# Shaping a minibinder for FliW, edit by edit

A tyrosine on a short helix sits amid this binding site, offering an aromatic ring for a partner to rest against. Around it lie a stretch of strand and a loop that mixes acidic and oily side chains. The site belongs to the flagellar assembly factor FliW from Pontibacillus, and the binder was a 70-residue minibinder.

Target sequence: MQVHTRFFDEITIEQDAVITFPNGLPGFLEEKEFVLLPIDENGIYQALQSIHSKEVCLVTLNPYTIYGDYEFDLDQATIDVLNIEKPEEVQVLSVATLREPFSQSTINLQAPIIVNVINRKAKQVILNSPIYQTKHPLQPKEGDDHART

Starting binder sequence: SNIIRITEETFLKFMLSDKEIEEARRVFNILLKKYGPSEKFLEEFIKVLKKKGFKMEEIMNLFSYFKLLQ

The predicted pose of the binder on its target:
């Protein structure tokens, strides 16, 4: 299928690459179908691109590439909506805000995107922990790569 | 109640088999012993695992996880 993207012109994707957000995204409740597209050559950053709206696109990454001690429990509503049976079925994406200079870039650890890789359903959740904020450094100084300190 | 906890370890197991994680652990321990906790150690860890077919996302996650266990 053809998808108009914010950063990469039109691309072709397979139907089984579609990620469905049954409840939409916060701030974009009508946007329910997305695809992940690599942004950089190393695949560390991925665009979560709406299939239907070119301008609806979030920069995301795996939070564990930066903050290894990041951990949380899934709430029951999320488990039920996404039909999650095992933690190994879960892909975690965190939204990044890229800045110039890049050292000012941030990652949102308060509101991770949870993807069940078995059924390709996803939901953005808001964690109730005061430790995780919407703006953590994307490039923490050495020794500061602990989200829970 | 159904409690599902998400950690770096569970995410690694989403990305990689137990065999792949153990192979990377052996490489990590060998290179740590050889170079110590240094920039050279990280550079060599990336180089070796890329040659073994690991993707960069996997390598960075493995490095962070094994470093946390030290």
């Amino acid at each position: 299928m053809q998808v108009h993207t914010r950063f990469f012109d039109e691309i072709t994707i397979e139907q089984d690459a579609v990620i469905t957000f049954p409840n939409g995204l916060p701030g974009f409740l009508e946007e329910k179908e997305f695809v992940l597209l690599p942004i950089d050559e190393n695949g560390i950053y991925q665009a979560l691109q709406s299939i239907h709206s070119k301008e609806v696109c979030l920069v995301t990454l795996n939070p564990y590439t930066i903050y290894g001690d990041y951990e949380f429990d899934l709430d029951q509503a999320t488990i039920d909506v996404l039909n999650i049976e095992k933690p190994e079925e879960v892909q975690v994406l965190s939204v990044a805000t890229l800045r110039e200079p890049f050292s000012q870039s941030t990652i949102n650890l308060q509101a991770p995107i949870i993807v069940n890789v078995i059924n390709r359903k996803a939901k953005q959740v808001i964690l109730n922990s005061p430790i995780y904020q919407t703006k953590h450094p994307l490039q923490p100084k050495e020794g500061d790569d602990h989200a829970r300190t | 109640s159904n409690i599902i906890r998400i950690t770096e370890e569970t995410f690694l197991k989403f990305m990689l088999s137990d065999k792949e994680i153990e192979e990377a652990r052996r490489v990590f321990n060998i290179l740590l012993k050889k170079y110590g906790p240094s920039e050279k150690f990280l550079e060599e860890f990336i180089k070796v695992l890329k040659k073994k077919g690991f993707k960069m996302e996997e390598i960075m996650n493995l490095f962070s996880y094994f470093k946390l266990l030290q």

The structures and binding effects described here are plausible, but all were computed rather than measured.

In the starting model, the binder's N-terminal loop ran alongside the target's Phe72 and Leu74, pairing with them backbone to backbone. The binder's first and fourth helices both met the target's tyrosine, Tyr64. Each mutant was made from, and compared with, the best design up to that point, called the working design.

## 1. F11Q

F11Q was expected to strengthen the complex with FliW greatly. In the binder's first helix, Phe11 had rested against the target's Asn62, Tyr64 and Gln91. Glutamine stayed against Tyr64, reached Val92, and hydrogen-bonded to the backbone of Val90 and Val92 in the target's strand. Elsewhere, the binder's Ser64 gained a hydrogen bond to the backbone of the target's Gly68.

A side-chain amide can both donate and accept hydrogen bonds, so it probably satisfied strand backbone groups that a phenyl ring could only cover. This mutant became the working design.

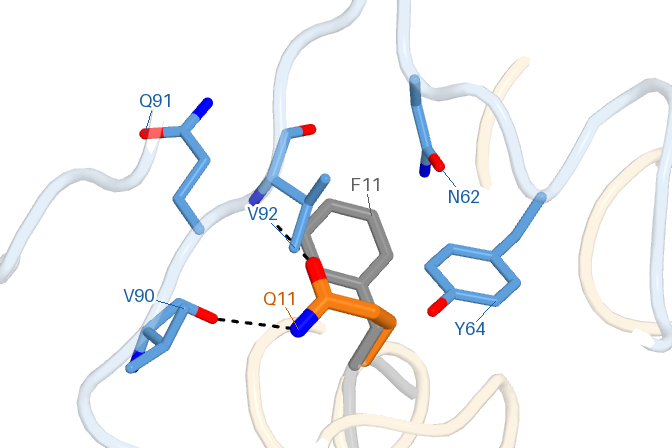
F11Q beside the target's Asn62, Tyr64, Val90, Gln91 and Val92, with the old side chain in gray, the new one in orange and target residues in blue. Dashes in these pictures mark polar contacts in a single prediction; the discussion ignores those that don't recur across predictions.

## 2. Q11M

The modelled interaction of the Q11M mutant lost strength against the working design. Methionine lay against the target's Asn62, Tyr64 and Gln91, much as phenylalanine had, and the bonds to the Val90 and Val92 backbone disappeared. Methionine is flexible and close to glutamine in length, which points to the amide as the missing ingredient. Gln11 stayed.

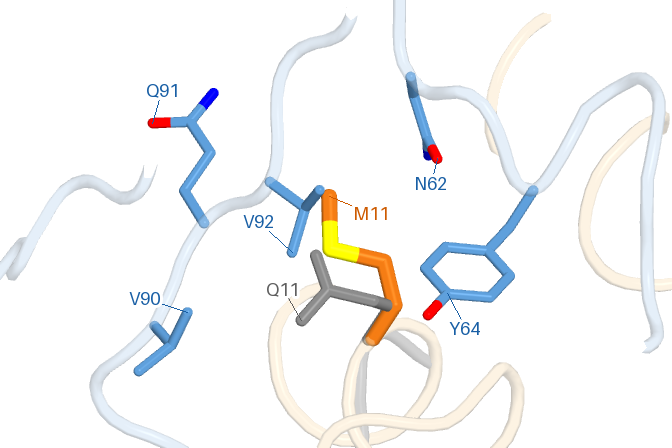
Q11M with the target's Asn62, Tyr64 and Val90 to Val92.

## 3. Q11L

With Q11L, predicted binding suffered badly. Leucine touched the same target side chains as glutamine, Tyr64 and Val92, but could not hydrogen-bond to the strand. The binder's Asn61 and Ser64 also lost their hydrogen bonds to the target. Having the same neighbours was apparently no substitute for the polar bonds, and the edit was dropped.

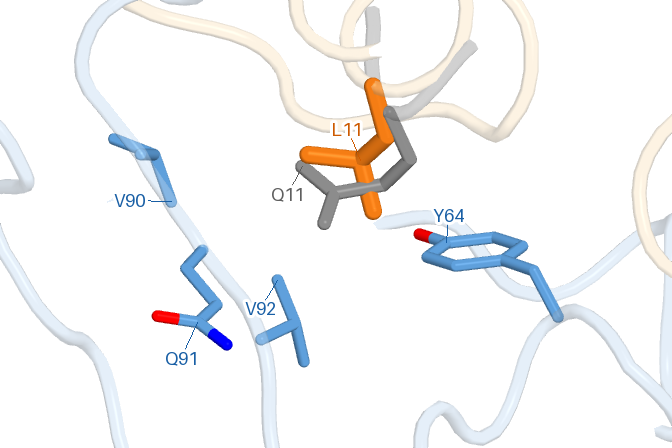
Q11L next to the target's Tyr64, Val90, Gln91 and Val92.

## 4. E8M

E8M was expected to leave the complex about as strong as before. At the start of the binder's first helix, Glu8 had leaned on the target's Tyr64 and Gly68, and methionine did likewise. Hydrogen bonds from the binder's Asn61 and Ser64 dropped out at no evident cost. The negative charge at position 8 seemed to matter little, and the working design stood.

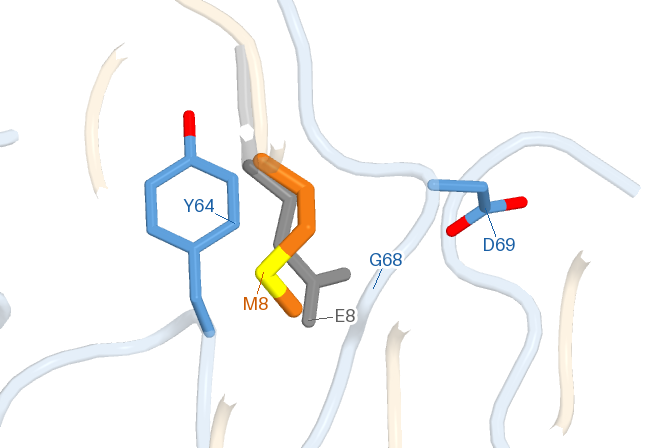
E8M alongside the target's Tyr64, Gly68 and Asp69.

## 5. Q11K

The Q11K mutant made a weaker computed interaction than the working design. Lysine kept contact with the target's Tyr64 but let go of Val92 and the strand backbone. A new salt bridge between the binder's Lys67 and the target's Glu142 did not make up the difference. Lysine can donate hydrogen bonds but cannot accept them, so being long and polar was probably not enough here. Gln11 was retained.

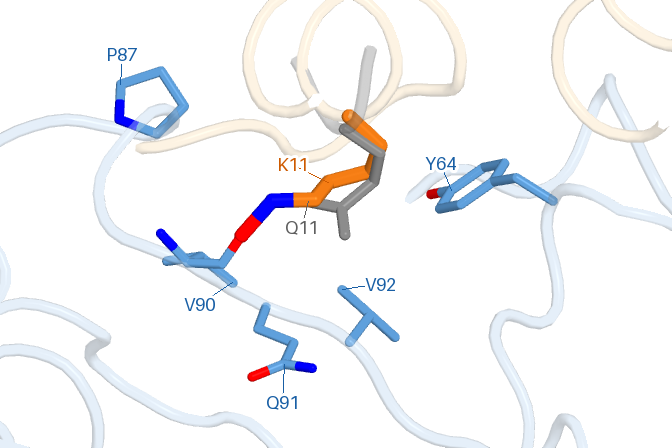
Q11K among the target's Tyr64, Pro87, Val90, Gln91 and Val92.

## 6. I4R

As for I4R, predicted binding suffered. In the binder's N-terminal loop, Ile4 had nestled among the target's Leu74, Ile79, Ile84, Lys86 and Pro87. Arginine preserved the backbone pairing with Leu74 and added a hydrogen bond to the target's Gln76, but of the side-chain packing only that with Ile79 survived. A long, charged residue may be an awkward guest in this largely hydrophobic patch. The edit was set aside.

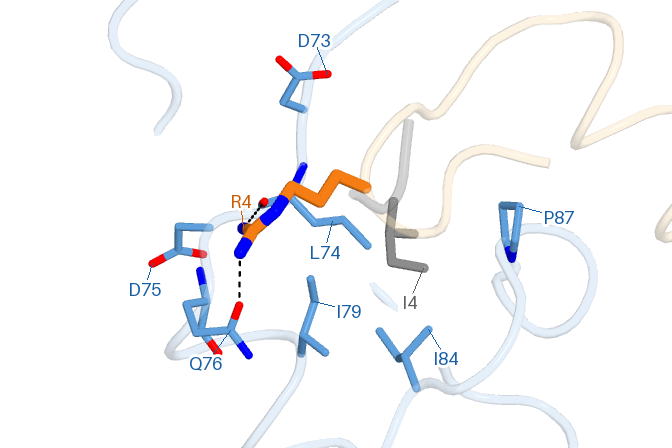
I4R with target residues including Leu74, Gln76, Ile79, Ile84 and Pro87.

## 7. I6W

I6W was expected to weaken the complex severely. Further along the same binder loop, Ile6 had paired its backbone with the target's Phe72 and tucked its side chain among Phe72, Leu74, Pro87 and Val90. The mutant could not be placed reliably on FliW, so its contacts are unknown. Most likely the indole was too large for a pocket that suited isoleucine. Ile6 remained.

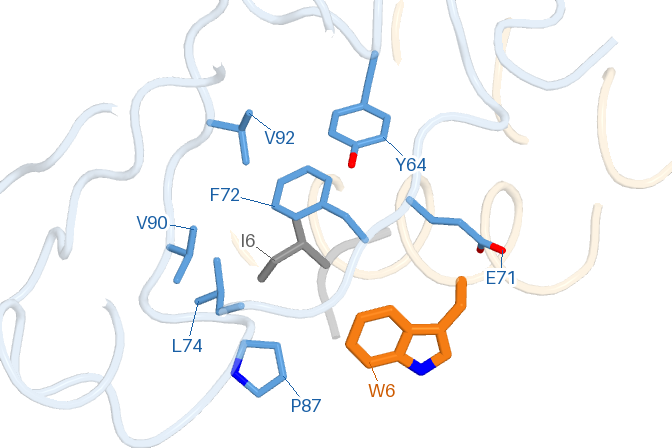
I6W laid onto the working design's pose, with target residues including Phe72, Leu74, Pro87 and Val90.

## 8. F14G

The modelled interaction of the F14G mutant gained strength over the working design. Phe14, in the binder's first helix, had lain against the target's Gln91 and Val117, whereas glycine merely grazed Glu88. With the ring gone, the binder's Gln11 picked up contact with the target's Gln91, though it lost its bond to the Val90 backbone.

These contacts do not readily explain the gain, and glycine usually destabilizes a helix. One possibility is that the ring had crowded this part of the interface. F14G joined F11Q in the working design.

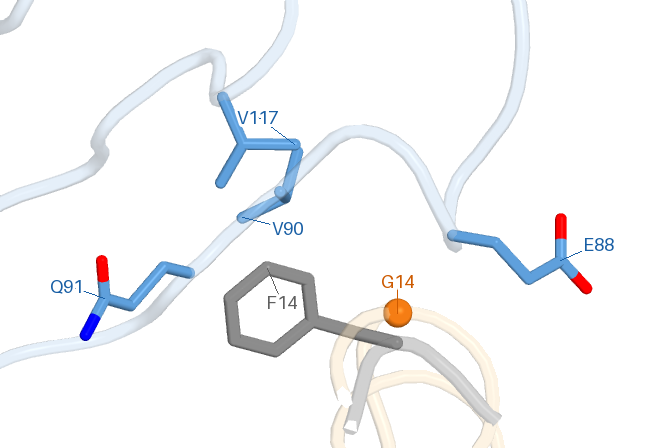
F14G near the target's Glu88, Val90, Gln91 and Val117.

## 9. I4G

With I4G, predicted binding was essentially unaffected. Glycine gave up all of isoleucine's packing around the target's Ile79 and Ile84 but kept the backbone hydrogen bond to Leu74. The binder's neighbouring Ile3 came to rest on the target's Glu85.

This suggests that the backbone mattered more than the side chain at position 4. Arginine's earlier penalty may therefore have come from its bulk or charge more than from lost packing. The working design kept Ile4.

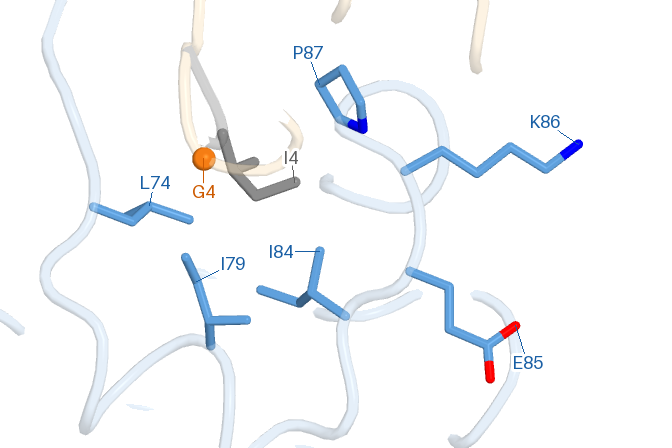
I4G with the target's Leu74, Ile79 and Ile84 to Pro87.

## 10. T7W

T7W was expected to make the complex far weaker. The binder's Thr7, where the loop runs into the first helix, had touched the target's Glu71. No trustworthy arrangement of the complex emerged with tryptophan, and that modest contact hardly accounts for such a loss. The large ring may have clashed, or disturbed the junction between loop and helix. The edit was not kept.

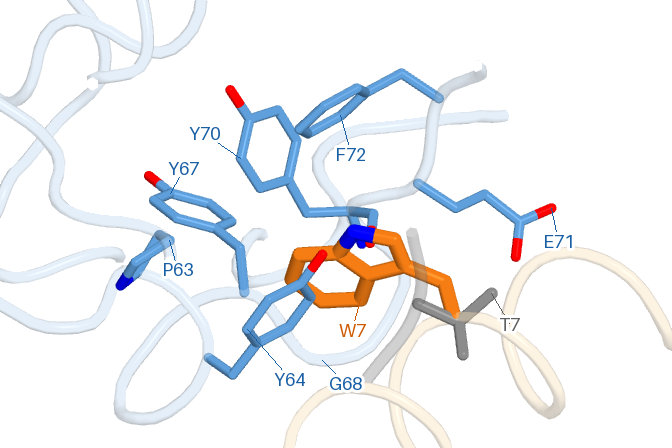
T7W overlaid on the working design's pose, with target residues including Tyr64, Tyr70, Glu71 and Phe72.

## 11. K13R

The K13R mutant roughly matched the computed binding strength of the working design. At this position in the binder's first helix, lysine and arginine each only brushed the target's Glu88. Exchanging one positive side chain for another at the rim of the interface changed little, and Lys13 stayed.

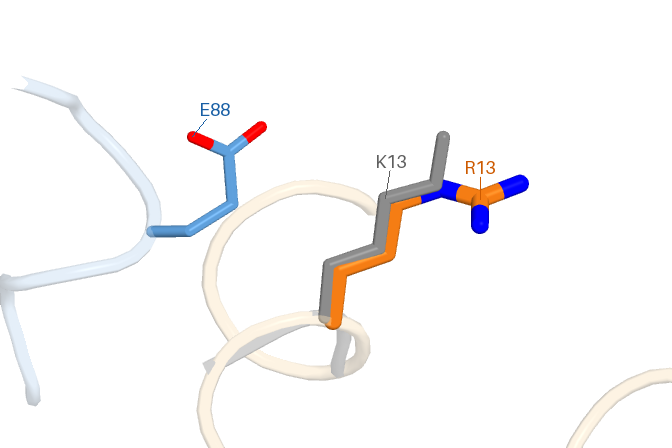
K13R beside the target's Glu88.

## 12. N61I

With N61I, predicted binding improved greatly. In the binder's fourth helix, Asn61 had hydrogen-bonded to the target's Asn62 and touched Tyr64. Isoleucine gave up that bond and settled against both Tyr64 and Thr65. Meanwhile, the binder's Met60 reached the target's Ile44, and the binder's Gln11 recovered its bond to the target's Val90 backbone.

The tyrosine ring and threonine methyl group plausibly suited a hydrophobic partner better than an amide, which is costly to pull out of water. N61I was carried forward with F11Q and F14G.

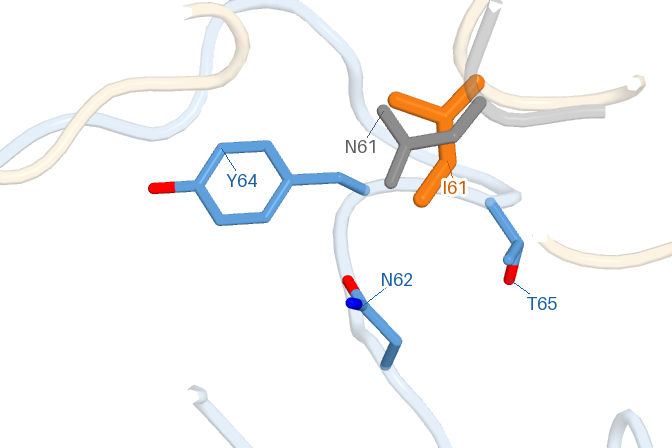
N61I with the target's Asn62, Tyr64 and Thr65.

## 13. N2Y

N2Y was expected to make little difference to the complex. Near the binder's N-terminus, Asn2 had only skimmed the target's Gln76, Ile79 and Glu85. Tyrosine formed a hydrogen bond to the Glu85 backbone, while the binder's Ile4 slipped off the target's Lys86. A bond near a chain end probably earns little when water can serve equally well. The edit was not adopted.

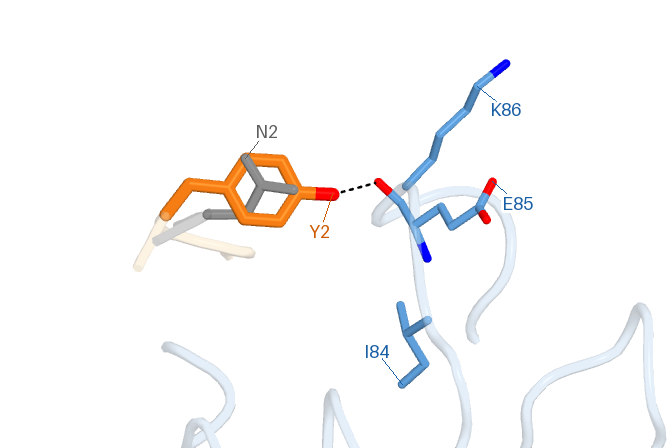
N2Y next to the target's Ile84, Glu85 and Lys86.

## 14. T7I

The modelled interaction of the T7I mutant fell far below that of the working design. The binder's Thr7 was by then only in glancing contact with the target's Tyr64, Tyr70 and Glu71, yet isoleucine left no dependable model of the complex.

Direct contacts do not explain this. Isoleucine is branched like threonine and much smaller than tryptophan, but both replacements lack a hydroxyl. Threonine just before a helix often caps it by hydrogen-bonding to its first turn, and losing such a cap could account for both results. Thr7 was kept.

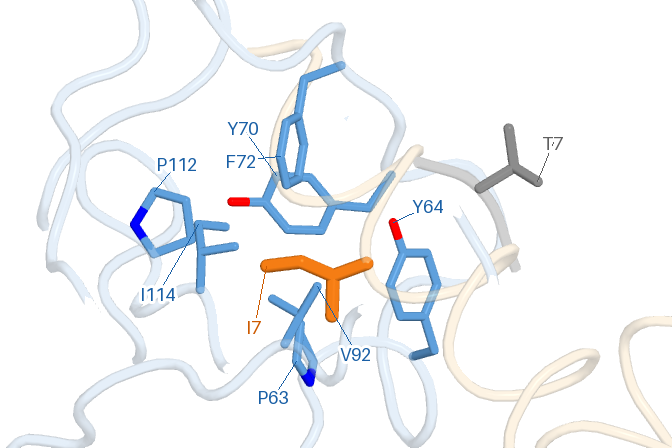
T7I superimposed on the working design's pose, with target residues including Pro63, Tyr64, Tyr70 and Phe72.

## 15. Q11F

With Q11F, predicted binding suffered heavily. Phenylalanine returned to its starting contacts with the target's Asn62, Tyr64 and Gln91, and the hydrogen bonds to the Val90 and Val92 backbone vanished. No other contacts changed, which supports the idea that glutamine's advantage lay in its hold on the strand. Gln11 stayed in place.

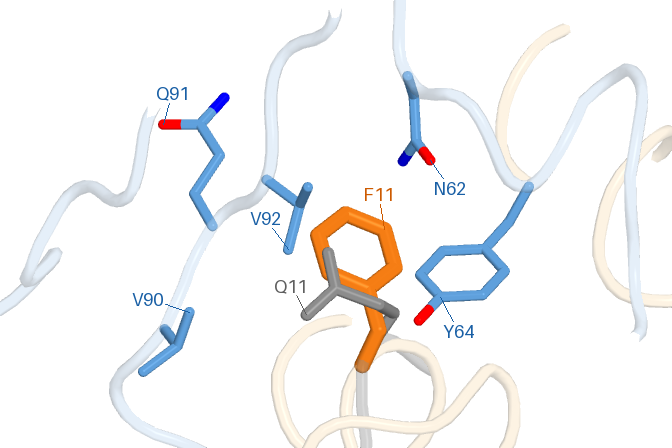
Q11F with the target's Asn62, Tyr64, Val90, Gln91 and Val92.

## 16. E57M

E57M was expected to leave the strength of the complex about the same. Glu57, in the binder's fourth helix, had rested on the target's Asn62, and methionine took over that contact. The binder's Gln11 also gained a hydrogen bond to Asn62, with no clear benefit. Position 57 appeared indifferent to losing its charge, and the working design was unchanged.

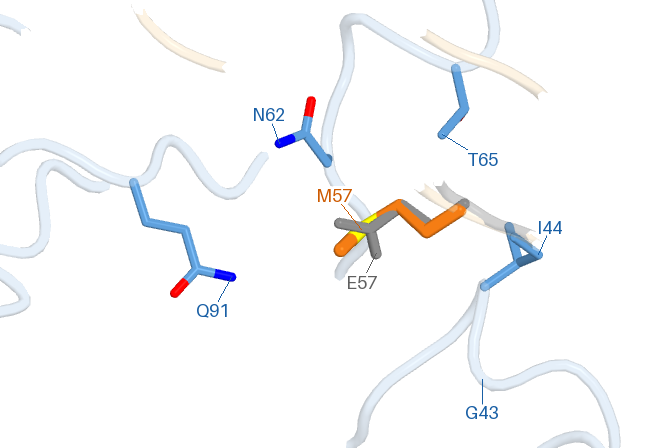
E57M among the target's Gly43, Ile44, Asn62, Thr65 and Gln91.

## 17. E8A

The computed interaction of the E8A mutant gained strength over the working design. Alanine kept glutamate's contact with the target's Tyr64 and lost the one with Gly68. The binder's Ile6 now touched Tyr64 and hydrogen-bonded to it through its own backbone, and the binder's Gln11 bonded to the target's Asn62, although some packing elsewhere was lost.

Methionine had removed the charge here without benefit, albeit in an earlier design, so small size is the likelier explanation. Alanine may have let the loop and helix close around the tyrosine. E8A entered the working design.

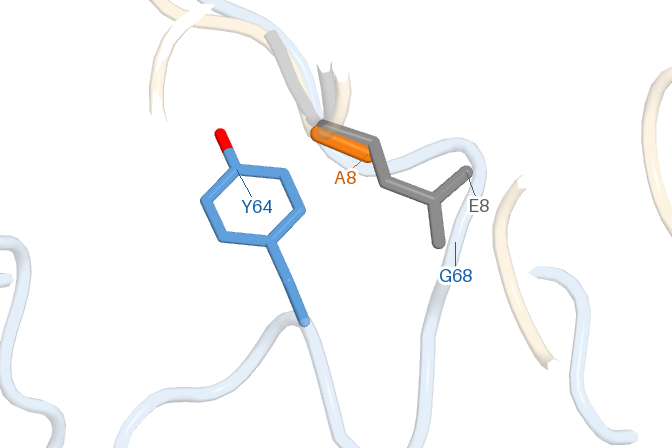
E8A beside the target's Tyr64 and Gly68.

## 18. Q11F alongside Ala8

When Q11F was made in this new setting, predicted binding suffered. Glutamine had bonded to the target's Asn62 and to the Val90 and Val92 backbone while touching Tyr64 and Val92. Phenylalanine met only the target's Gln91, and a new contact between the binder's Glu57 and the target's Ile44 did not compensate. The preference for glutamine had outlasted the changes around it, and Gln11 was kept.

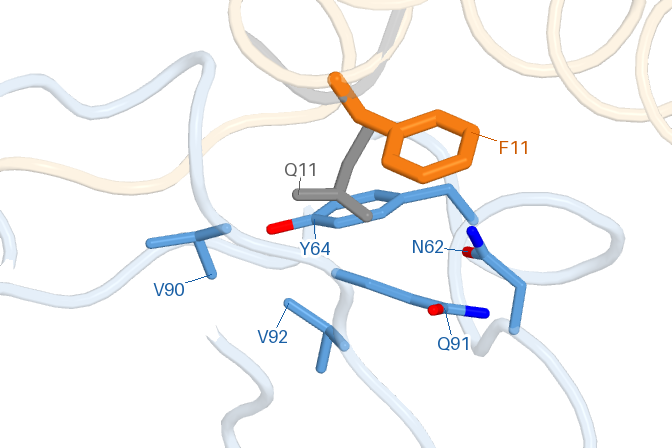
Q11F in the Ala8 design, with the target's Asn62, Tyr64 and Val90 to Val92.

## What FliW wants from a binder

The best design overall combined E8A, F11Q, F14G and N61I. It was predicted to bind far better than the start, and its interface was modelled with confidence.

Final binder sequence: SNIIRITAETQLKGMLSDKEIEEARRVFNILLKKYGPSEKFLEEFIKVLKKKGFKMEEIMILFSYFKLLQ

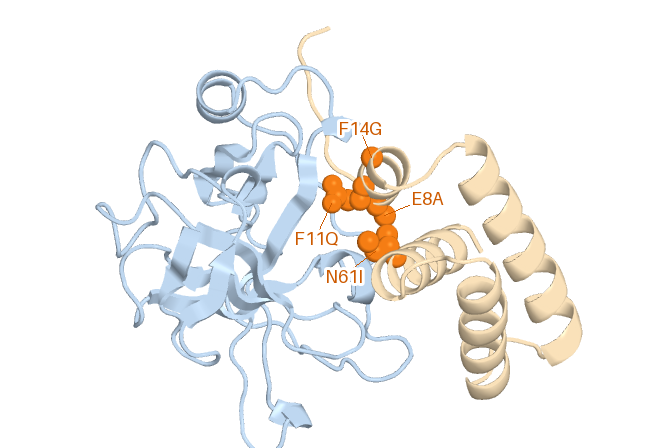
The whole final complex, with the target in pale blue, the binder in pale orange and the side chains that differ from the start as orange spheres.

The predictions favor glutamine at binder position 11, where its amide can bond to the backbone of the target's Val90 and Val92. Phenylalanine, methionine, leucine and lysine all fared worse there. At position 61 they favor a hydrophobic side chain, isoleucine, against the target's Tyr64 and Thr65. In the first helix they favor small residues on either side of Gln11, with alanine at 8 and glycine at 14.

In the binder's loop, they favor backbone pairing with the target's Phe72 and Leu74, an isoleucine-sized side chain at position 6 and threonine at 7. The things to avoid are tryptophan at 6, tryptophan or isoleucine at 7, and arginine at 4, even though that position could do without a side chain. The edits tried at binder positions 2, 13 and 57 made little difference to predicted binding.